Designing a nanobody against the addiction module toxin RelE

Target, RelE: MELESTPVFDKDVKRLDRSERKLLQELLEKIQQQPEAGKPMEHHANVFSKRTEHRRVVYQVKQQEGKILLLLYKNRDEAYEELRKMKL

Starting nanobody binder, numbered sequentially along the chain: EVQLAESGGGLVEPGGSLRLSCAASGQMFALLNMGWGRQAPGKQRELVATISFDGQTNYVDSVKGRFTISRDNAKNTVYLQMNSLKPEDTAVYYCNAKSKFYGPAGSDSWGQGTQVTVSS

Computed backbone of the complex, before any changes:
């Protein structure tokens, strides 16, 4: 499945340091290999999360399009707050 | 998909310097592996400098010590500083982006190129 990203995700990753970018890339490889192995997000169908040490990728699986939409990369509290604002 | 636009090429005397810029637009720039390739007349395009998403650089021997690749993720921009230019550096220079996550496996994105000419 192909990965896409939102402007929020792009902003979240723009200023990561080198070590965090490496961890994130490894996490994205795992998400791409097994999209539904992430933690399901309550109240949002086909939305999952998968974390590094301090942050998580929240993503939506669009099975019919063959795509995974990367929504955000934030800590727990920020991720929950931002996801609530999104109209999925 | 990422779109790439090169600038900074021109005519320069041997021993001179140029700095090429590549403006990238598209998703996940901070996670792309970037590079510069060149194509001289009658030759195949070759990558000459690369910079990974985590900042590791590689150069072909013919430019090592003379060319420096760098990136600015805040500006979605990659640079090639070219010093001590030689006539054999004359080519069209292309920006390159590679992602594990977009498009067909192993495919690259290339810009339209900027001409560098080193001549007395």

All structures and binding outcomes here are computed predictions, and none has been measured.

1. Problem: Is the binder predicted to bind the target better with Q27N, in CDR1? Solution: No, worse. The binder's Gln27 lies against Glu4 and Ser5 on a target strand and hydrogen-bonds to the Ser5 backbone. Asn27 keeps only the packing on Ser5. Its amide is the same but sits one carbon closer to the main chain, probably too short a reach for that bond. The starting design remains the running best.

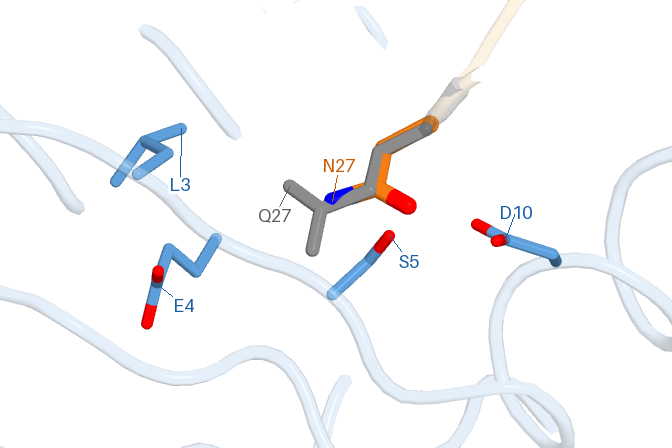
Q27N beside target Glu4 and Ser5, with the old side chain gray, the new one orange and the target's residues blue. Each close-up shows one of several predicted models, with close polar atoms joined by dashes; only those that persist from model to model count as bonds in the text.

2. Problem: Does pairing M28K with A30Y, both in CDR1, reduce predicted binding? Solution: Yes, greatly. In the running best, Met28 nestles against target Leu3, Ser5 and Phe9 and makes a backbone hydrogen bond with Asp10, while the binder's Ala30 touches target Val13. The variant cannot be placed reliably, so its contacts are unknown. A charge on a largely nonpolar patch and a ring in place of a methyl group are both plausible liabilities. The pair is dropped.

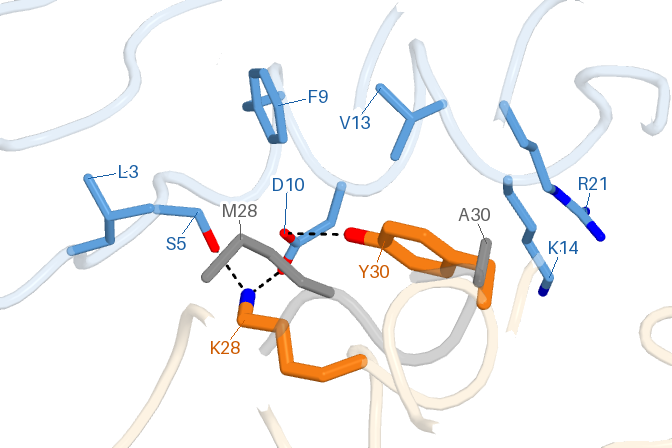
M28K and A30Y near target Leu3, Ser5, Phe9, Asp10 and Val13.

3. Problem: Characterise the predicted effect of F101D, in CDR3, on binding. Solution: Unfavourable: binding suffers. The binder's Phe101 bridges target Leu3 and the helix bearing Gln25, Leu28 and Glu29, and its backbone hydrogen-bonds to that of Leu3. Asp101 merely grazes target Gln32, and the salt bridge from binder Lys100 to target Glu29 disappears, though neighbouring binder residues gain some packing. A short carboxylate seems ill suited to a site lined by leucines and a glutamate. Phe101 stays.

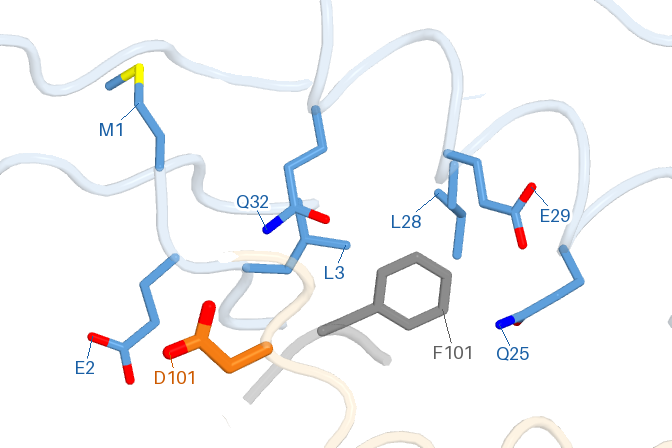
F101D among target Leu3, Gln25, Leu28, Glu29 and Gln32.

4. Problem: Do L31M in CDR1 and Y102R in CDR3 together compromise predicted recognition of the target? Solution: No, recognition improves greatly. The binder's Leu31 rests on target Leu24, whereas the longer, unbranched Met31 also reaches Arg21 and Gln25 along that helix. Binder Tyr102 only brushes target Glu2 and Leu3, and Arg102 is similarly peripheral, adding a light touch on Glu4. Fuller packing and a positive charge near an acidic strand could each help, and this variant cannot separate them. Both substitutions enter the running best.

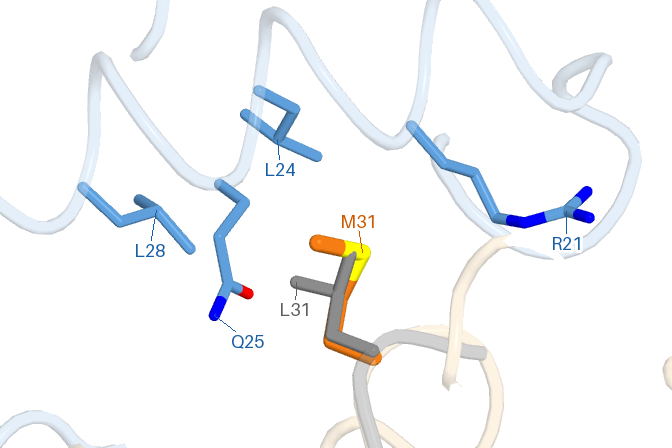
L31M against target Arg21, Leu24, Gln25 and Leu28.

5. Problem: Would D54E in CDR2 with F101G in CDR3 be a step backward in predicted binding? Solution: Yes, a large one. Binder Asp54 skims target Arg18, Arg21 and Lys22, while Glu54 makes a backbone hydrogen bond with Arg18. Gly101 keeps a backbone hydrogen bond with target Gln32 but loses the bond to Leu3 and all the ring's packing. Binder Gln27 also leaves the target strand. Emptying the ring's site is a likely cost, although either substitution may contribute. Neither is kept.

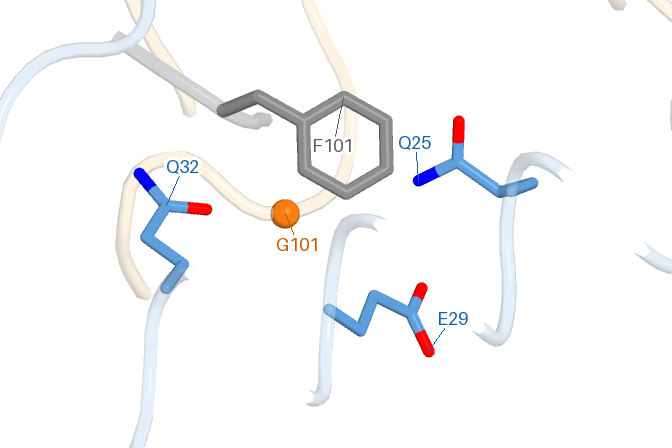
F101G near target Gln25, Glu29 and Gln32, with the old binder laid onto the new pose.

6. Problem: Classify the predicted effect of G55L, in CDR2, on affinity: enhancing, neutral or detrimental? Solution: Detrimental. The binder's Gly55 scarcely reaches target Arg18, and Leu55 does no more, so the contacts explain little. The leucine may simply leave a greasy group exposed beside a charged surface with nothing to bury it against. The running best is unchanged.

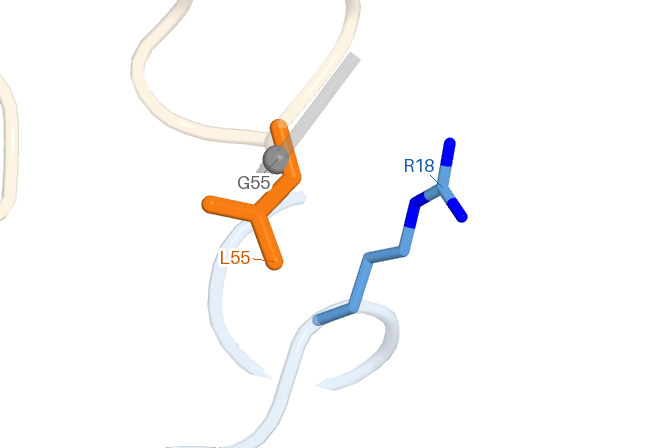
G55L beside target Arg18.

7. Problem: Is the binder predicted to bind better with A30W in CDR1 and G103H in CDR3? Solution: No, far worse. Where Ala30 touches only target Val13, Trp30 also packs against Phe9, Leu24 and Leu28 and hydrogen-bonds to Asp10. However, binder Met28 loses its hold on target Phe9 and Asp10, and binder Gln27 its packing on Ser5, which suggests that the indole crowds its own loop. His103 also gives up the backbone hydrogen bond between Gly103 and target Glu2, so the blame cannot be apportioned. Both are discarded.

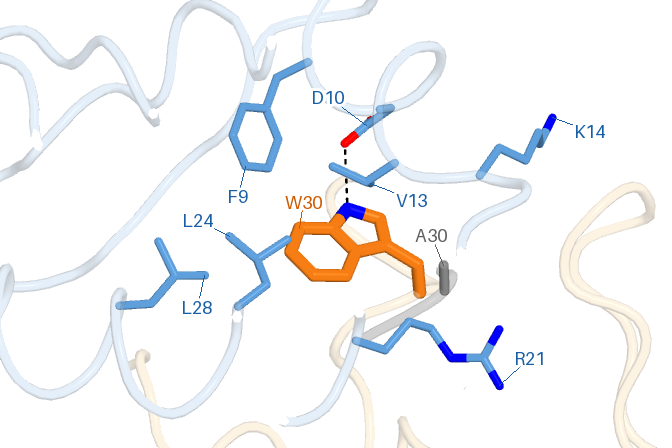
A30W among target Phe9, Asp10, Val13, Leu24 and Leu28.

8. Problem: Does combining F53D in CDR2 with F101L in CDR3 reduce predicted binding? Solution: Yes, sharply. The binder's Phe53 lies across target Arg21, Lys22 and Gln25. Asp53 keeps a backbone hydrogen bond with Arg21 and trades the packing for a salt bridge to it. Leu101 still meets target Leu3, Leu28 and Glu29, but loses Gln25 and the backbone bonds, while binder Gln27 and Ala30 lose their packing. The new salt bridge apparently cannot compensate for removing both rings. The phenylalanines stay.

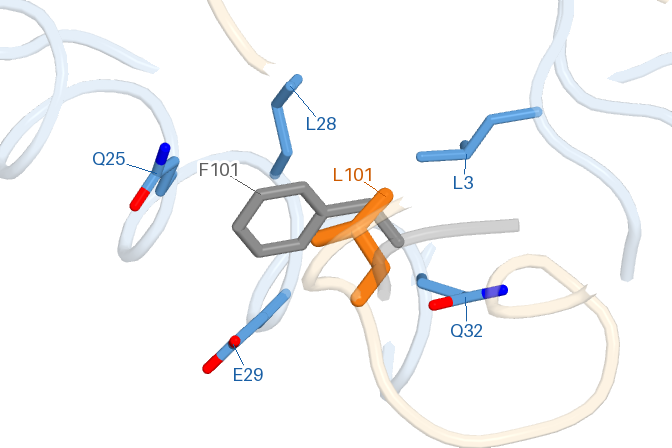
F101L near target Leu3, Gln25, Leu28 and Glu29, with the old binder laid onto the new pose.

9. Problem: Characterise the predicted effect of G55E, in CDR2, on binding. Solution: Favourable: binding improves. Binder Gly55 hardly touches target Arg18, whereas Glu55 packs against it and forms a salt bridge with target Arg21. Since leucine does worse here, the gain probably comes from a negative charge meeting this basic part of the helix, with no packing residue sacrificed. G55E joins L31M and Y102R in the running best.

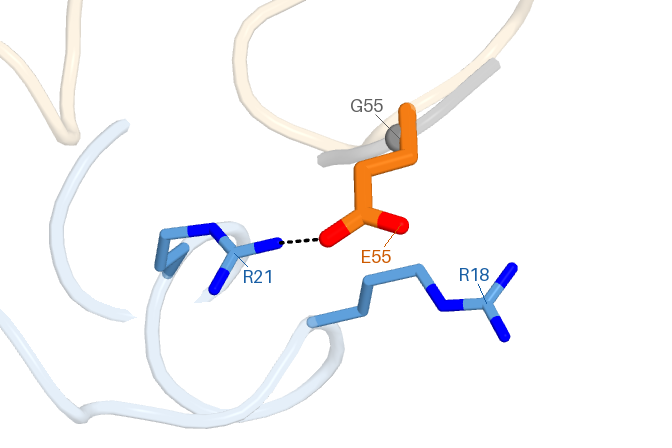
G55E beside target Arg18 and Arg21.

10. Problem: Does F101I, in CDR3, compromise predicted recognition of the target? Solution: Yes, recognition is compromised. Ile101 retains packing on target Leu3, Gln25 and Leu28, but lacks Phe101's contact with Glu29 and its backbone hydrogen bonds with Leu3 and Gln32. Binder Met28 and Arg102 also slip off target Leu3 and Glu2, respectively. Being hydrophobic seems insufficient here, as a compact, branched side chain cannot cover what a ring does. Phe101 is retained.

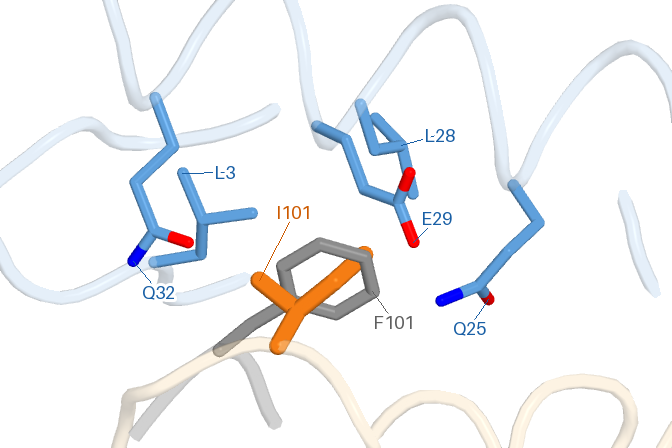
F101I among target Leu3, Gln25, Leu28, Glu29 and Gln32.

11. Problem: Would A30L, in CDR1, be a step backward in predicted binding? Solution: Yes, binding worsens greatly. Leu30 keeps alanine's contact with target Val13 and extends to Leu16 and Arg21, but the binder's Met31 loses its own contact with Arg21. That exchange alone hardly accounts for so large a drop. As with the tyrosine and tryptophan variants, added bulk may keep the loop from seating well. Ala30 stays.

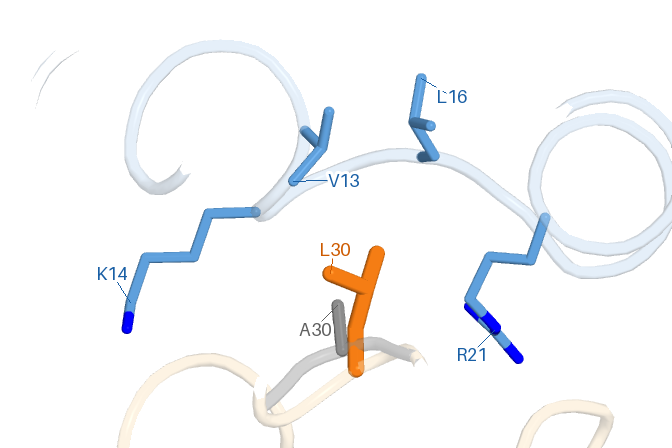
A30L near target Val13, Lys14, Leu16 and Arg21.

12. Problem: Classify the predicted effect of R102T, in CDR3, on affinity: enhancing, neutral or detrimental? Solution: Neutral. The binder's Arg102 packs against target Glu2, and Thr102 does the same. A positive charge therefore seems unnecessary here. This hints that Met31 matters in the gain from L31M and Y102R, although losing the tyrosine could also have helped. The running best keeps Arg102.

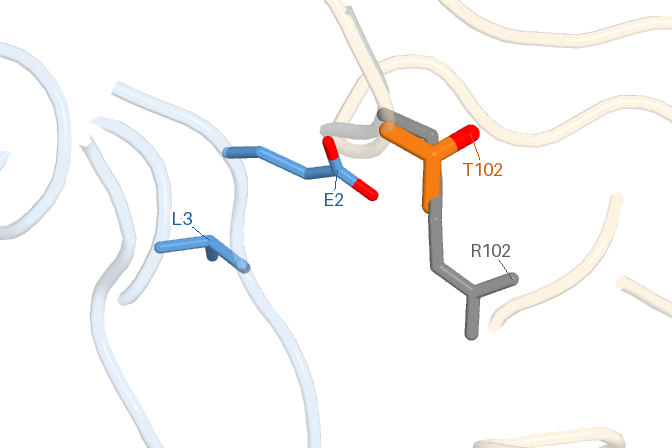
R102T beside target Glu2 and Leu3.

13. Problem: Is the binder predicted to bind better with A30F, in CDR1? Solution: No, much worse. Phe30 reaches beyond alanine's partner, target Val13, to Phe9, Arg21 and Leu24. These are the very residues its neighbours give up: binder Met28 loses Phe9, and binder Met31 loses Arg21 and Leu24, each shifting to another contact. The ring appears to compete for space that the methionines already fill well. Ala30 is kept.

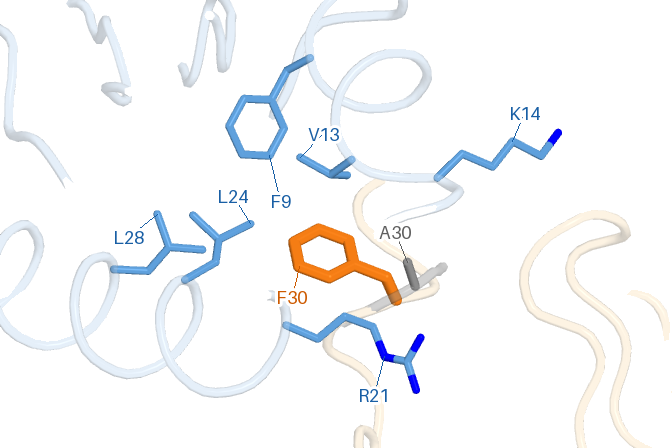
A30F among target Phe9, Val13, Arg21 and Leu24.

14. Problem: Does F101W, in CDR3, reduce predicted binding? Solution: No, binding holds at about the same level. Like Phe101, Trp101 packs on target Leu3, Leu28 and Glu29. It lacks the backbone hydrogen bonds with Leu3 and Gln32 but gains a hydrogen bond to Gln25, while binder Met28 swaps target Leu3 for Leu70. Given the losses with aspartate and isoleucine, a broad aromatic face looks more important than those particular backbone bonds. With no gain, Phe101 remains.

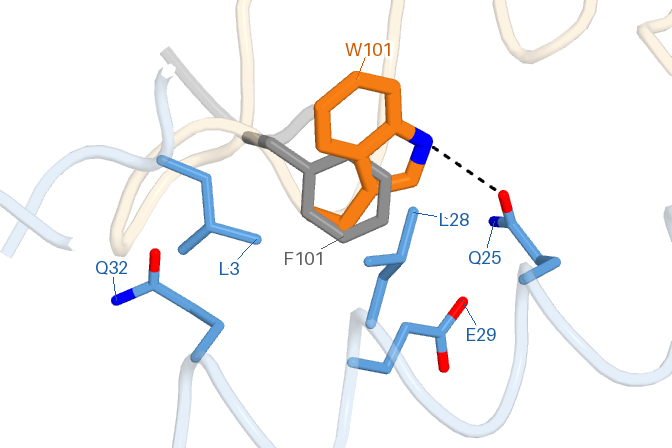
F101W among target Leu3, Gln25, Leu28, Glu29 and Gln32.

15. Problem: Characterise the predicted effect of M28I in CDR1 with F53E in CDR2. Solution: Strongly unfavourable: binding suffers. No trustworthy arrangement of the complex emerges, so the new contacts cannot be described. The pair removes the flexible binder methionine that fits against target Leu3, Ser5 and Phe9, along with the ring covering target Arg21, Lys22 and Gln25. Either loss could be responsible, and neither substitution is carried forward.

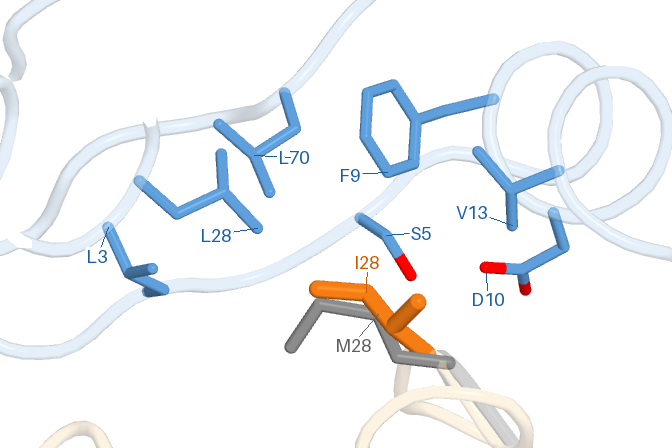
M28I near target Leu3, Ser5, Phe9 and Asp10.

16. Problem: Does D54E on its own, in CDR2, compromise predicted recognition of the target? Solution: Yes, recognition is compromised. Binder Asp54 packs on target Lys22, whereas Glu54 makes a backbone hydrogen bond with Arg18, and binder Glu55 gains a salt bridge to that arginine. Meanwhile binder Phe53 loses target Lys22, Met28 loses target Leu3, and framework Asn76 loses its hydrogen bond to target Lys14. The charge is unchanged, so the extra length probably nudges the binder out of its fit. Asp54 stays.

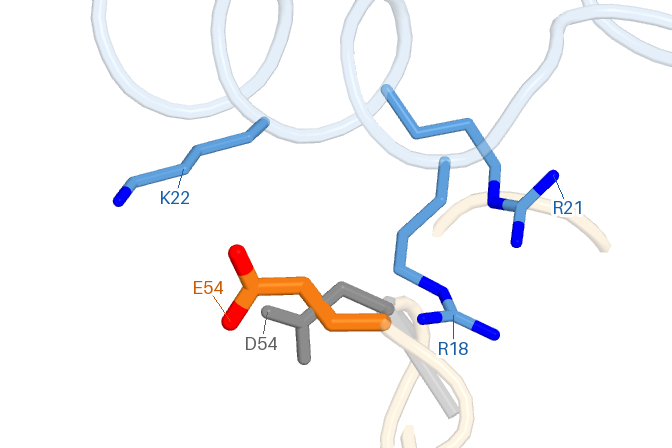
D54E near target Arg18, Arg21 and Lys22.

17. Problem: Would F53Q, in CDR2, be a step backward in predicted binding? Solution: Yes, a large one. Gln53 keeps the backbone hydrogen bond with target Arg21 and both packs on and hydrogen-bonds to Gln25, but no longer covers Arg21 and Lys22. Binder Asp54, Asn76 and Phe101 also lose contacts with target Lys22, Lys14 and Gln25, respectively. Arginine and lysine have long nonpolar stems, which a ring probably suits better than a polar group does, consistent with the aspartate and glutamate variants. Phe53 is retained.

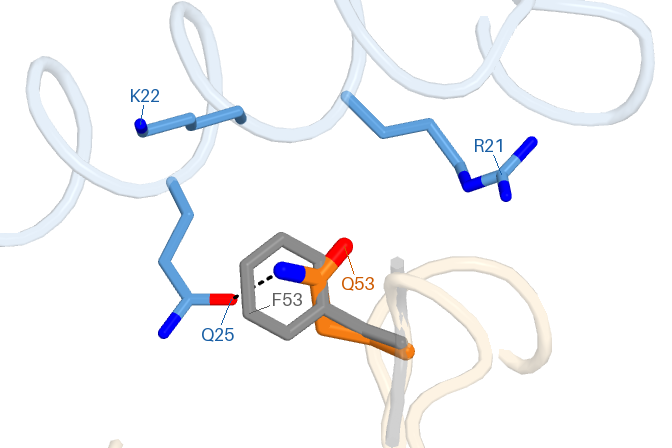
F53Q against target Arg21, Lys22 and Gln25.

The best design overall is variant 9, which carries L31M, G55E and Y102R. It is predicted to bind far better than the starting nanobody, and its interface is modelled with confidence.

Final binder: EVQLAESGGGLVEPGGSLRLSCAASGQMFAMLNMGWGRQAPGKQRELVATISFDEQTNYVDSVKGRFTISRDNAKNTVYLQMNSLKPEDTAVYYCNAKSKFRGPAGSDSWGQGTQVTVSS

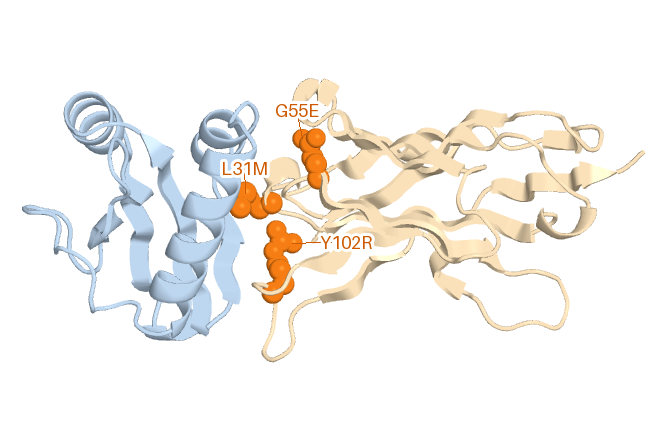
The whole final complex, with the target pale blue, the binder pale orange and the side chains that differ from the start as orange spheres.

The predictions favour an interface carried by two aromatic binder residues and a closely fitted CDR1. Position 101 needs a large ring, phenylalanine or tryptophan, between target Leu3 and the helix bearing Leu28 and Glu29. Position 53 does best with phenylalanine across target Arg21, Lys22 and Gln25. In CDR1, the favoured arrangement is Gln27 reaching the target strand, a small Ala30 against target Val13, and methionines at 28 and 31 on the patches around target Phe9 and Leu24, though neither methionine is tested alone.

Around this core, the predictions favour binder Glu55 facing target Arg18 and Arg21, and the shorter acid, aspartate, at binder position 54. The best design also keeps binder Lys100 paired with target Glu29 and framework Ala74 and Asn76 bonded to target Lys14, while binder position 102 accepts threonine as readily as arginine. The changes to avoid are bulk at position 30, a shorter amide at 27, leucine at 55, and smaller or polar replacements for either ring. New contacts tend not to pay in these models when they displace ones that neighbouring residues already make.